Fitting an antibody to an archaeal VapC9 PIN-like domain

We start with an antibody Fv that sat with its VH loops against the helices of an archaeal VapC9 PIN-like domain-containing protein, and its VL loops beside an arginine-rich stretch.

The target: MQKVLVDTCGWVAIVEAGLHLDQELSNLVGTFELVLLKSVEEELQEIQAQRAGTLLLDLLEKKSIQGEPPADAGNHTDDHLLALAKENSWPVITVDTGLKQRLVETGCQVIEVAQRRRLRMLK

The starting design: VH: EVQLVESGGGLVQPGGSLRLSCAASGFTENVIQMHWVRQAPGKGLEWVSAIFLLSGATYYADSVKGRFTISRDNSKNTLYLQMNSLRAEDTAVYYCARIVVGTWLSFIGMDVWGQGTLVTVSS VL: DIQMTQSPSSLSASVGDRVTITCQASQDISDDLNWYQQKPGKAPKLLIYDADNLHTGVPSRFSGSGSGTDFTFTISSLQPEDIATYYCQQDDSIPWTFGQGTKVEIK

Folding the sequences together gives this model.
């Protein structure tokens, strides 16, 4: 069972693309489980509260386990995601250019939303 | 009842500008994209532009890129299409349409369309 | 860009006939294909989404099938109110693209 970290912008992109999440992610990593940080969940709840749209947070919760940041990873969600990805060798779903660059430089795997309603692994 | 109503079409000279509006009524949480689609007289449907409602990302057909700007007024549930440097080939009925996401991240297609507004570009 | 090719461009059939329209994508679009009906002077109306799902309120004589690059739209028993132009449309990749349309007439 592959653990996959999900970033706030990654989930927003998945929802807006309307991609077939189970099919796309299983094609990349096999049987999977998302890892949802509390800080990411809070950011998503705030975005949903401010907009007249849905982020399908019930679906996200069904497909996720809660993740805990390392004790001294700093205060930013990006730092938490990077630390967990590095420590556990877990890929991260994100479309944030800065976080993608940091993950690649650290040797971590990145999963991104492509324009064709697809997920792809950066190598 | 969900309704989309376009307005702002009319007769304009080549090189002119026109702003189309699409007013949405009937609240629904699962709308994630809004689109403009046009149809030249006696011709088929042509996709023109989209806006992703959560991220604000915008997309354009090559034929209109740089001349048309899609936007949305968050407070009024109104979609706009600013059309500049108009050409005879932009003559068409312009429709707005919505995309909704289903509970399993699938698109349901453009399930609600406006009635269309005619733009005629002629000297 | 993904090109969508519909066949035929037009057809005439009698009330009660089975009507079949095909749509071919220039590359694999999975099941990300929709079918629309458009009557003269009206906006398009969604009939089928994701290749084979009937939109709410659409009569069961309409159906769709296919995946990948080859898709079929069927009217099992043509009715007088089905006179329209029918379009396929892919929503797999931006830009969204439509087939050229198929005009259906009654003999």
């Amino acid at each position: 069972m592959q653990k996959v970290l999900v970033d706030t912008c990654g989930w927003v992109a998945i929802v807006e693309a309307g991609l077939h999440l189970d099919q796309e992610l299983s094609n990349l990593v096999g049987t999977f489980e998302l890892v949802l940080l509390k800080s990411v969940e809070e950011e998503l709840q705030e975005i949903q509260a401010q907009r007249a749209g849905t982020l399908l947070l019930d679906l996200l919760e069904k497909k996720s386990i809660q993740g805990e940041p390392p004790a001294d990873a700093g205060n930013h969600t990006d730092d938490h995601l990077l630390a967990l990805a590095k420590e556990n060798s877990w890929p991260v779903i994100t479309v944030d250019t800065g976080l993608k660059q940091r993950l690649v430089e650290t040797g971590c795997q990145v999963i991104e939303v492509a324009q064709r309603r697809r997920l792809r692994m950066l190598k | 009842e969900v309704q989309l109503v376009e307005s702002g079409g009319g007769l304009v000279q080549p090189g002119g500008s026109l702003r189309l509006s699409c007013a949405a009524s009937g609240f629904t949480e699962n709308v994630i994209q809004m689109h403009w689609v046009r149809q030249a007289p006696g011709k088929g449907l042509e996709w023109v532009s989209a806006i992703f409602l959560l991220s604000g990302a915008t997309y354009y057909a090559d034929s209109v890129k740089g001349r048309f700007t899609i936007s949305r007024d968050n407070s009024k549930n109104t979609l706009y299409l600013q059309m500049n440097s108009l050409r005879a080939e932009d003559t068409a009925v312009y429709y707005c349409a919505r995309i909704v996401v289903g509970t399993w991240l699938s698109f349901i297609g453009m399930d609600v369309w406006g009635q269309g507004t005619l733009v005629t570009v002629s000297s | 860009d993904i090109q969508m090719t519909q066949s035929p461009s037009s057809l005439s059939a009698s009330v009660g006939d089975r009507v079949t329209i095909t749509c071919q994508a220039s590359q694999d679009i999975s099941d990300d294909l929709n079918w629309y009906q458009q009557k003269p002077g009206k906006a398009p109306k969604l009939l089928i989404y994701d290749a084979d799902n009937l939109h709410t309120g659409v009569p069961s004589r309409f159906s769709g099938s296919g995946s990948g690059t080859d898709f079929t739209f069927t009217i099992s028993s043509l009715q007088p109110e089905d006179i329209a132009t029918y379009y396929c449309q892919q929503d797999d990749s931006i830009p969204w693209t439509f087939g050229q349309g198929t005009k259906v007439e009654i003999k």

All structures and binding effects here came from computation rather than measurement. Numbering is sequential along each chain; binder residues carry VH or VL, and the rest are the target's. CDR-H2 gathered around E16 and R51, CDR-H3 covered a greasy patch including V15, L56 and L59, and VL aspartates paired with R117 and R118.

The first trial was VH T103→S/F107→Y, in CDR-H3. The threonine grazed L56 and L59, and the phenylalanine rested on A17, G18 and R117. The pair left the predicted hold about as it was. Both replacements kept those contacts, as similar side chains might, though VL D91 lost its backbone hydrogen bond to R117. The starting design remained the running best.

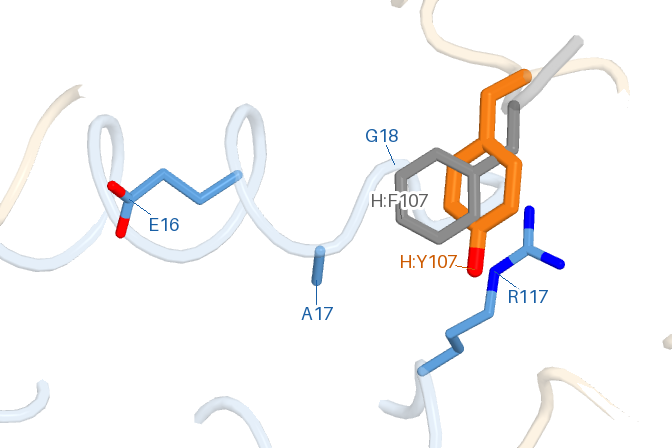
VH F107→Y beside E16, A17, G18 and R117, with the old side chain gray, the new one orange and the target's residues blue. Dashes in these pictures mark polar contacts in a single prediction; the description keeps to bonds found in a majority of the models.

Next came VH L54→S/S55→N with VL D91→A/D92→V. In CDR-H2, the leucine lay against V12, E16, R51 and L55, and the serine hydrogen-bonded to E16; the CDR-L3 aspartates formed salt bridges with R117 and R118. Predicted binding fell sharply. No reliable pose emerged, perhaps because hydrophobic packing and charge pairing were stripped away together.

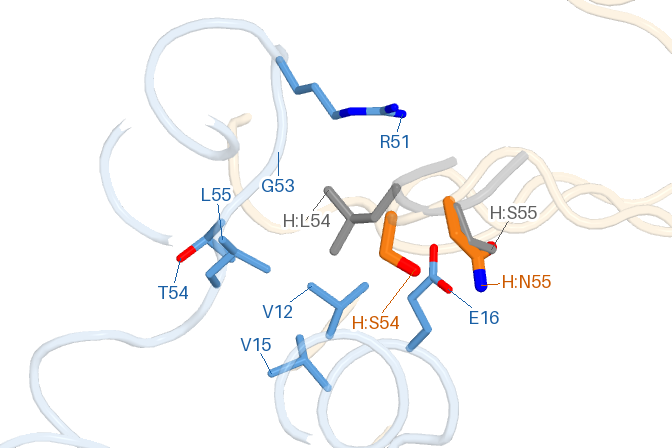
VH L54→S/S55→N, laid onto the earlier design's pose, near V12, E16 and R51.

The third trial combined VH N30→F with VL S30→N/D32→Y/S93→D. VH N30 brushed T54, VL S30 brushed R118, VL D32 bonded to H20, R117 and R118, and VL S93 leaned on R116. This variant was predicted to enhance affinity and became the running best. The phenylalanine packed against T54, the asparagine grazed E24 and R118, and the new aspartate stayed against R116. The tyrosine lay on H20 and R117 and bonded to the latter's backbone. Broader packing may have outweighed the lost salt bridges, but no edit was isolated.

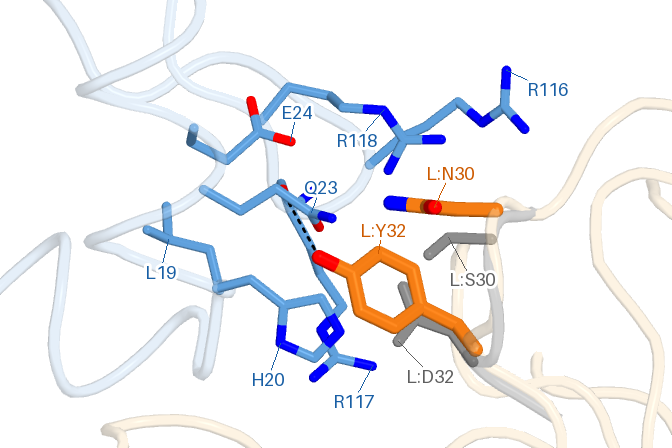
VL D32→Y/S30→N near H20, E24, R117 and R118.

VL D28→G/Y32→A then altered that tyrosine and a CDR-L1 aspartate whose backbone bonded to R116. The modelled hold was looser than the running best's. Glycine kept the backbone bond, but alanine hardly reached R117, and VL D31 lost a hydrogen bond to H20. That suggested the ring had been useful.

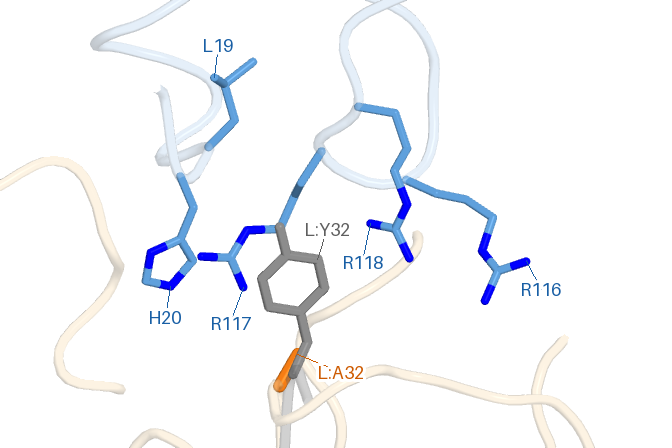
VL Y32→A beside H20 and R117.

In CDR-H1, VH E29→D/F30→S replaced a glutamate that by now had no lasting contact, and the phenylalanine on T54. Computed binding improved, and both edits were carried forward. The aspartate packed on T54 and made a backbone-to-backbone hydrogen bond with it, while the serine only skimmed it. Seating the main chain may have mattered more here than bulk.

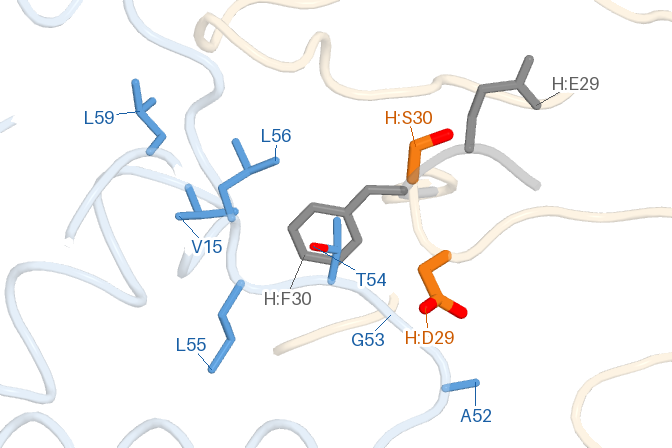
VH F30→S/E29→D near G53, T54 and L55.

The sixth trial was VH I32→L/L54→Y/S55→T with VL Y32→E. The isoleucine lightly touched V15, E16 and T54, the leucine and serine sat at E16, and the tyrosine covered H20 and R117. Predicted affinity was much lower. Yet VH L32 packed on V15, VH Y54 reached I47, VH T55 kept the E16 bonds, and VL E32 paired with R117. The cost may have lain next door, where VH D29 lost its bond to T54 and VL D31 let go of H20.

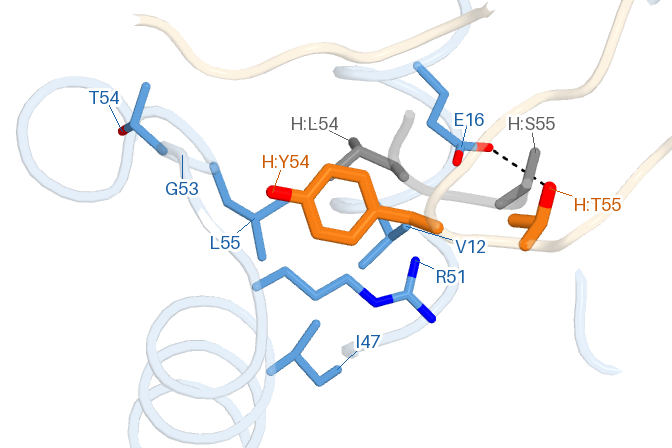
VH L54→Y/S55→T near E16, I47 and R51.

VH F107→Y returned with VL I94→E. The phenylalanine still rested on A17, G18 and R117, and the CDR-L3 isoleucine had no consistent contact. The predicted hold tightened, making this the running best. The tyrosine kept the packing and added hydrogen bonds to the backbone of E16 and A17. The glutamate found no steady partner, though its charge might suit the arginine-rich stretch. Since this tyrosine had brought no gain in the first trial, the credit was uncertain.

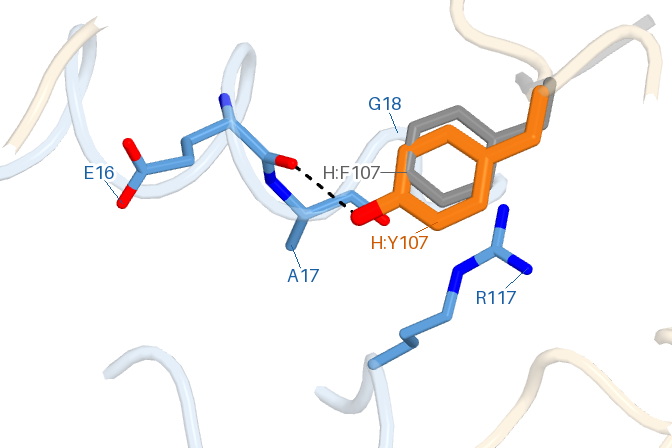
VH F107→Y beside E16, A17, G18 and R117.

VH S106→Y with VL D91→N changed a serine at the edge of G18 and an aspartate paired with R117. Computed binding was reduced. The tyrosine still only grazed G18, and the asparagine kept the backbone bond but lost the salt bridge. The missing charge was the likelier cause.

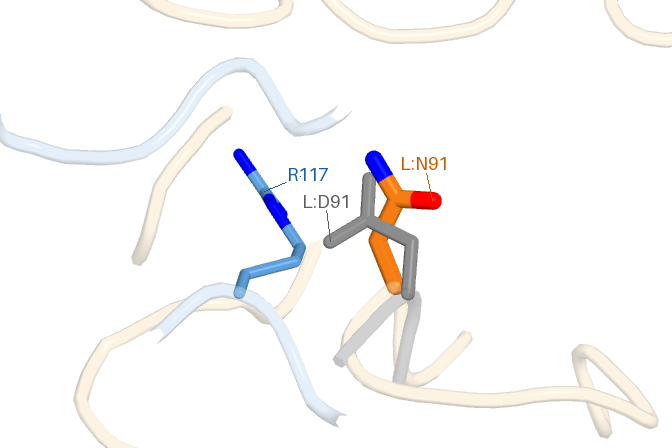
VL D91→N beside R117.

VH L54→F/L105→Y replaced the leucine at V12, V15 and E16 and the leucine nestled among I14, V15, L21, L56 and L59. The variant was predicted to lower affinity greatly. The phenylalanine shifted from the valines toward I47 and G53, the tyrosine left I14, V15 and L56 for D22 and K63, and VH Y107 lost its hydrogen bonds. The rings seemed to fit poorly where the leucines had settled.

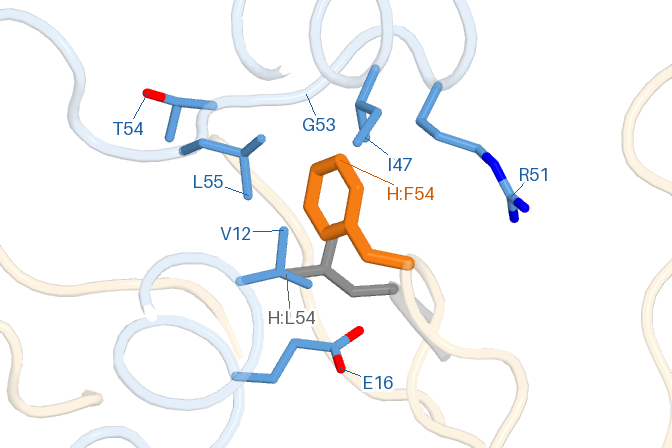
VH L54→F near V12, E16, I47 and G53.

The tenth trial, VH F52→L with VL Y32→D, changed the ring on E16 and the ring on H20 and R117. The modelled hold was far looser. Leucine still met E16, and aspartate bonded to H20 and paired with R117, but neither it nor VL D31 packed on H20. A salt bridge apparently could not replace aromatic packing, though the VH edit may have contributed.

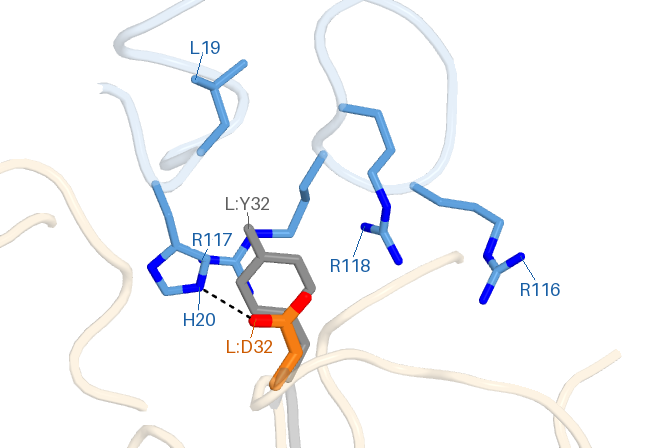
VL Y32→D beside H20 and R117.

Then came VH D29→K/F52→N with VL D31→N/D92→L. The old residues engaged T54, E16, H20, and the R116 and R118 pair, respectively. Predicted binding dropped steeply. The lysine and VH N52 barely met their partners, VL N31 left H20, and the leucine packed on R116 and R117 without salt bridges. CDR-H2 also lost backbone bonds. Shedding acidic groups beside a basic patch probably hurt, among several losses.

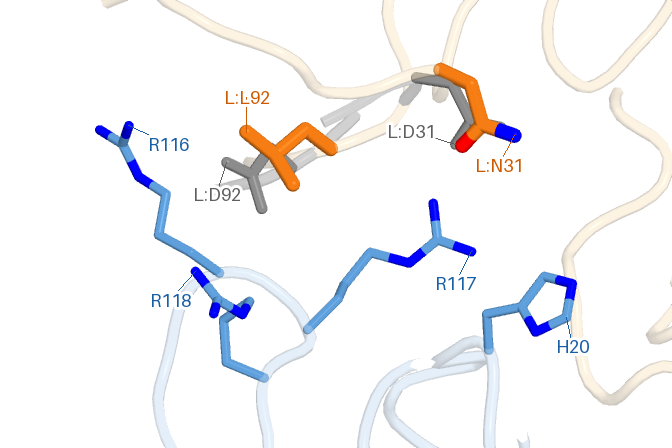
VL D92→L/D31→N near H20, R116 and R118.

The twelfth trial was VH I32→V/W104→D/S106→G with VL D31→T. The isoleucine packed on E16, the tryptophan on L59 and the aspartate on H20, while the serine brushed G18. Affinity was predicted to be roughly preserved, and the running best stayed. Valine, aspartate and threonine made only faint contact, but the glycine backbone bonded to G18, VL N30 to Q23 and VL D50 to H20. These gains may have offset the losses.

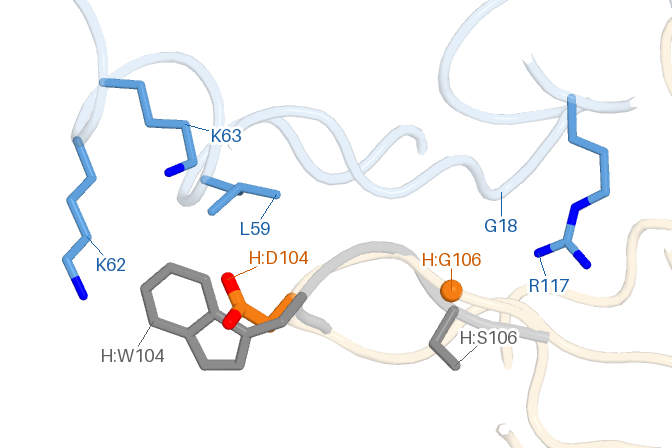
VH W104→D/S106→G near G18, L59 and K62.

VH V101→F/Y107→N changed the valine on L56 and the tyrosine bonded to E16 and A17. The predicted hold became much looser. The phenylalanine spread onto V15 and G18, and the asparagine bonded to G18 through its backbone but left E16 and A17. VH D29, VH L53 and VH W104 lost contacts too, suggesting that a reshaped CDR-H3 had unsettled its surroundings.

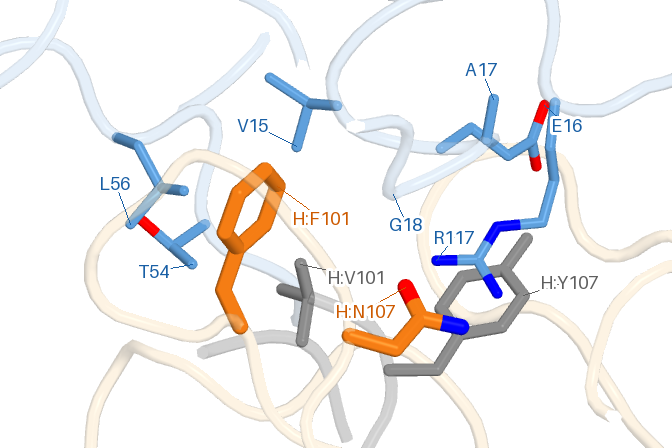
VH Y107→N/V101→F near V15, A17, G18 and L56.

VH S55→T/L105→W revisited the serine bonded to E16 and the leucine in the greasy patch. Computed binding was greatly reduced. Threonine kept the E16 bonds, while tryptophan reached W11 and K63 but abandoned I14 and V15, and VH L53 lost its bond to R51. As with tyrosine, a large ring seemed to sit badly at VH 105, though the threonine could share the blame.

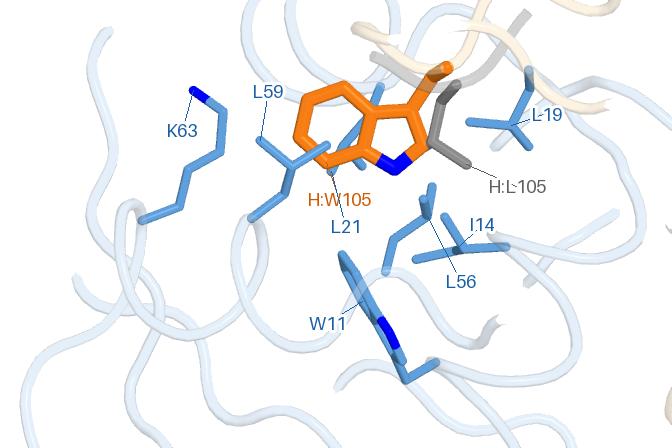
VH L105→W near W11, I14, L21 and K63.

VH L54→D with VL N30→R/D92→W/D93→Y changed the leucine at V12 and E16, an asparagine skimming H20, Q23, E24 and R118, and the aspartates beside R116. Predicted affinity was far lower. The complex had no dependable pose. Plausibly, an acid beside E16 was repelled, while VL lost the negative charge that suited the arginines.

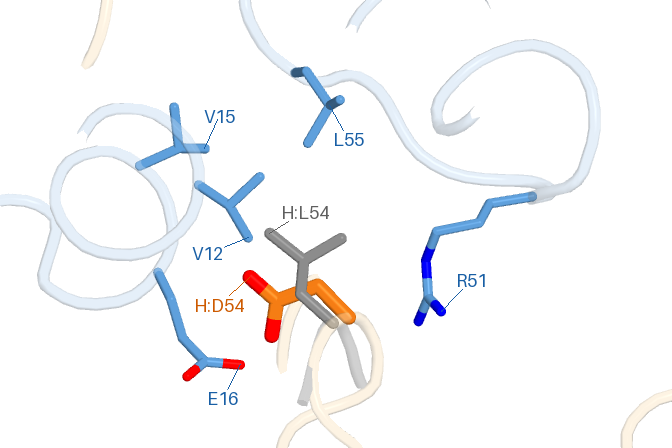
VH L54→D, laid onto the earlier design's pose, near V12, V15, E16 and R51.

The best design overall came from the seventh trial, carrying VH E29→D/N30→S/F107→Y and VL S30→N/D32→Y/S93→D/I94→E. It was predicted to bind far better than the start, with a confidently modelled interface.

Its sequence: VH: EVQLVESGGGLVQPGGSLRLSCAASGFTDSVIQMHWVRQAPGKGLEWVSAIFLLSGATYYADSVKGRFTISRDNSKNTLYLQMNSLRAEDTAVYYCARIVVGTWLSYIGMDVWGQGTLVTVSS VL: DIQMTQSPSSLSASVGDRVTITCQASQDINDYLNWYQQKPGKAPKLLIYDADNLHTGVPSRFSGSGSGTDFTFTISSLQPEDIATYYCQQDDDEPWTFGQGTKVEIK

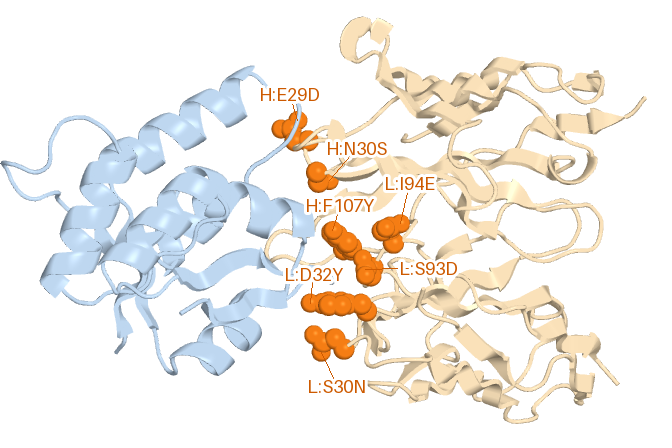
The final complex, with the target pale blue, the binder pale orange and side chains that differ from the start as orange spheres.

So what did this target want? Edits always came in groups, so each preference is an inference. The predictions favored leucines at VH 54 and VH 105 against the hydrophobic helical surface, with VH F52 and a small hydroxyl at VH 55 attending E16. They favored tyrosines at VL 32, across H20 and R117, and less certainly at VH 107, along with a backbone bond from VH D29 to T54. Acidic VL 91 and VL 92 suited the arginines, while VH W104 and VL D31 looked more negotiable. The changes to avoid, on these predictions, were rings or polar groups in place of the two leucines, losing the VL 32 ring, and removing negative charge opposite R116, R117 and R118.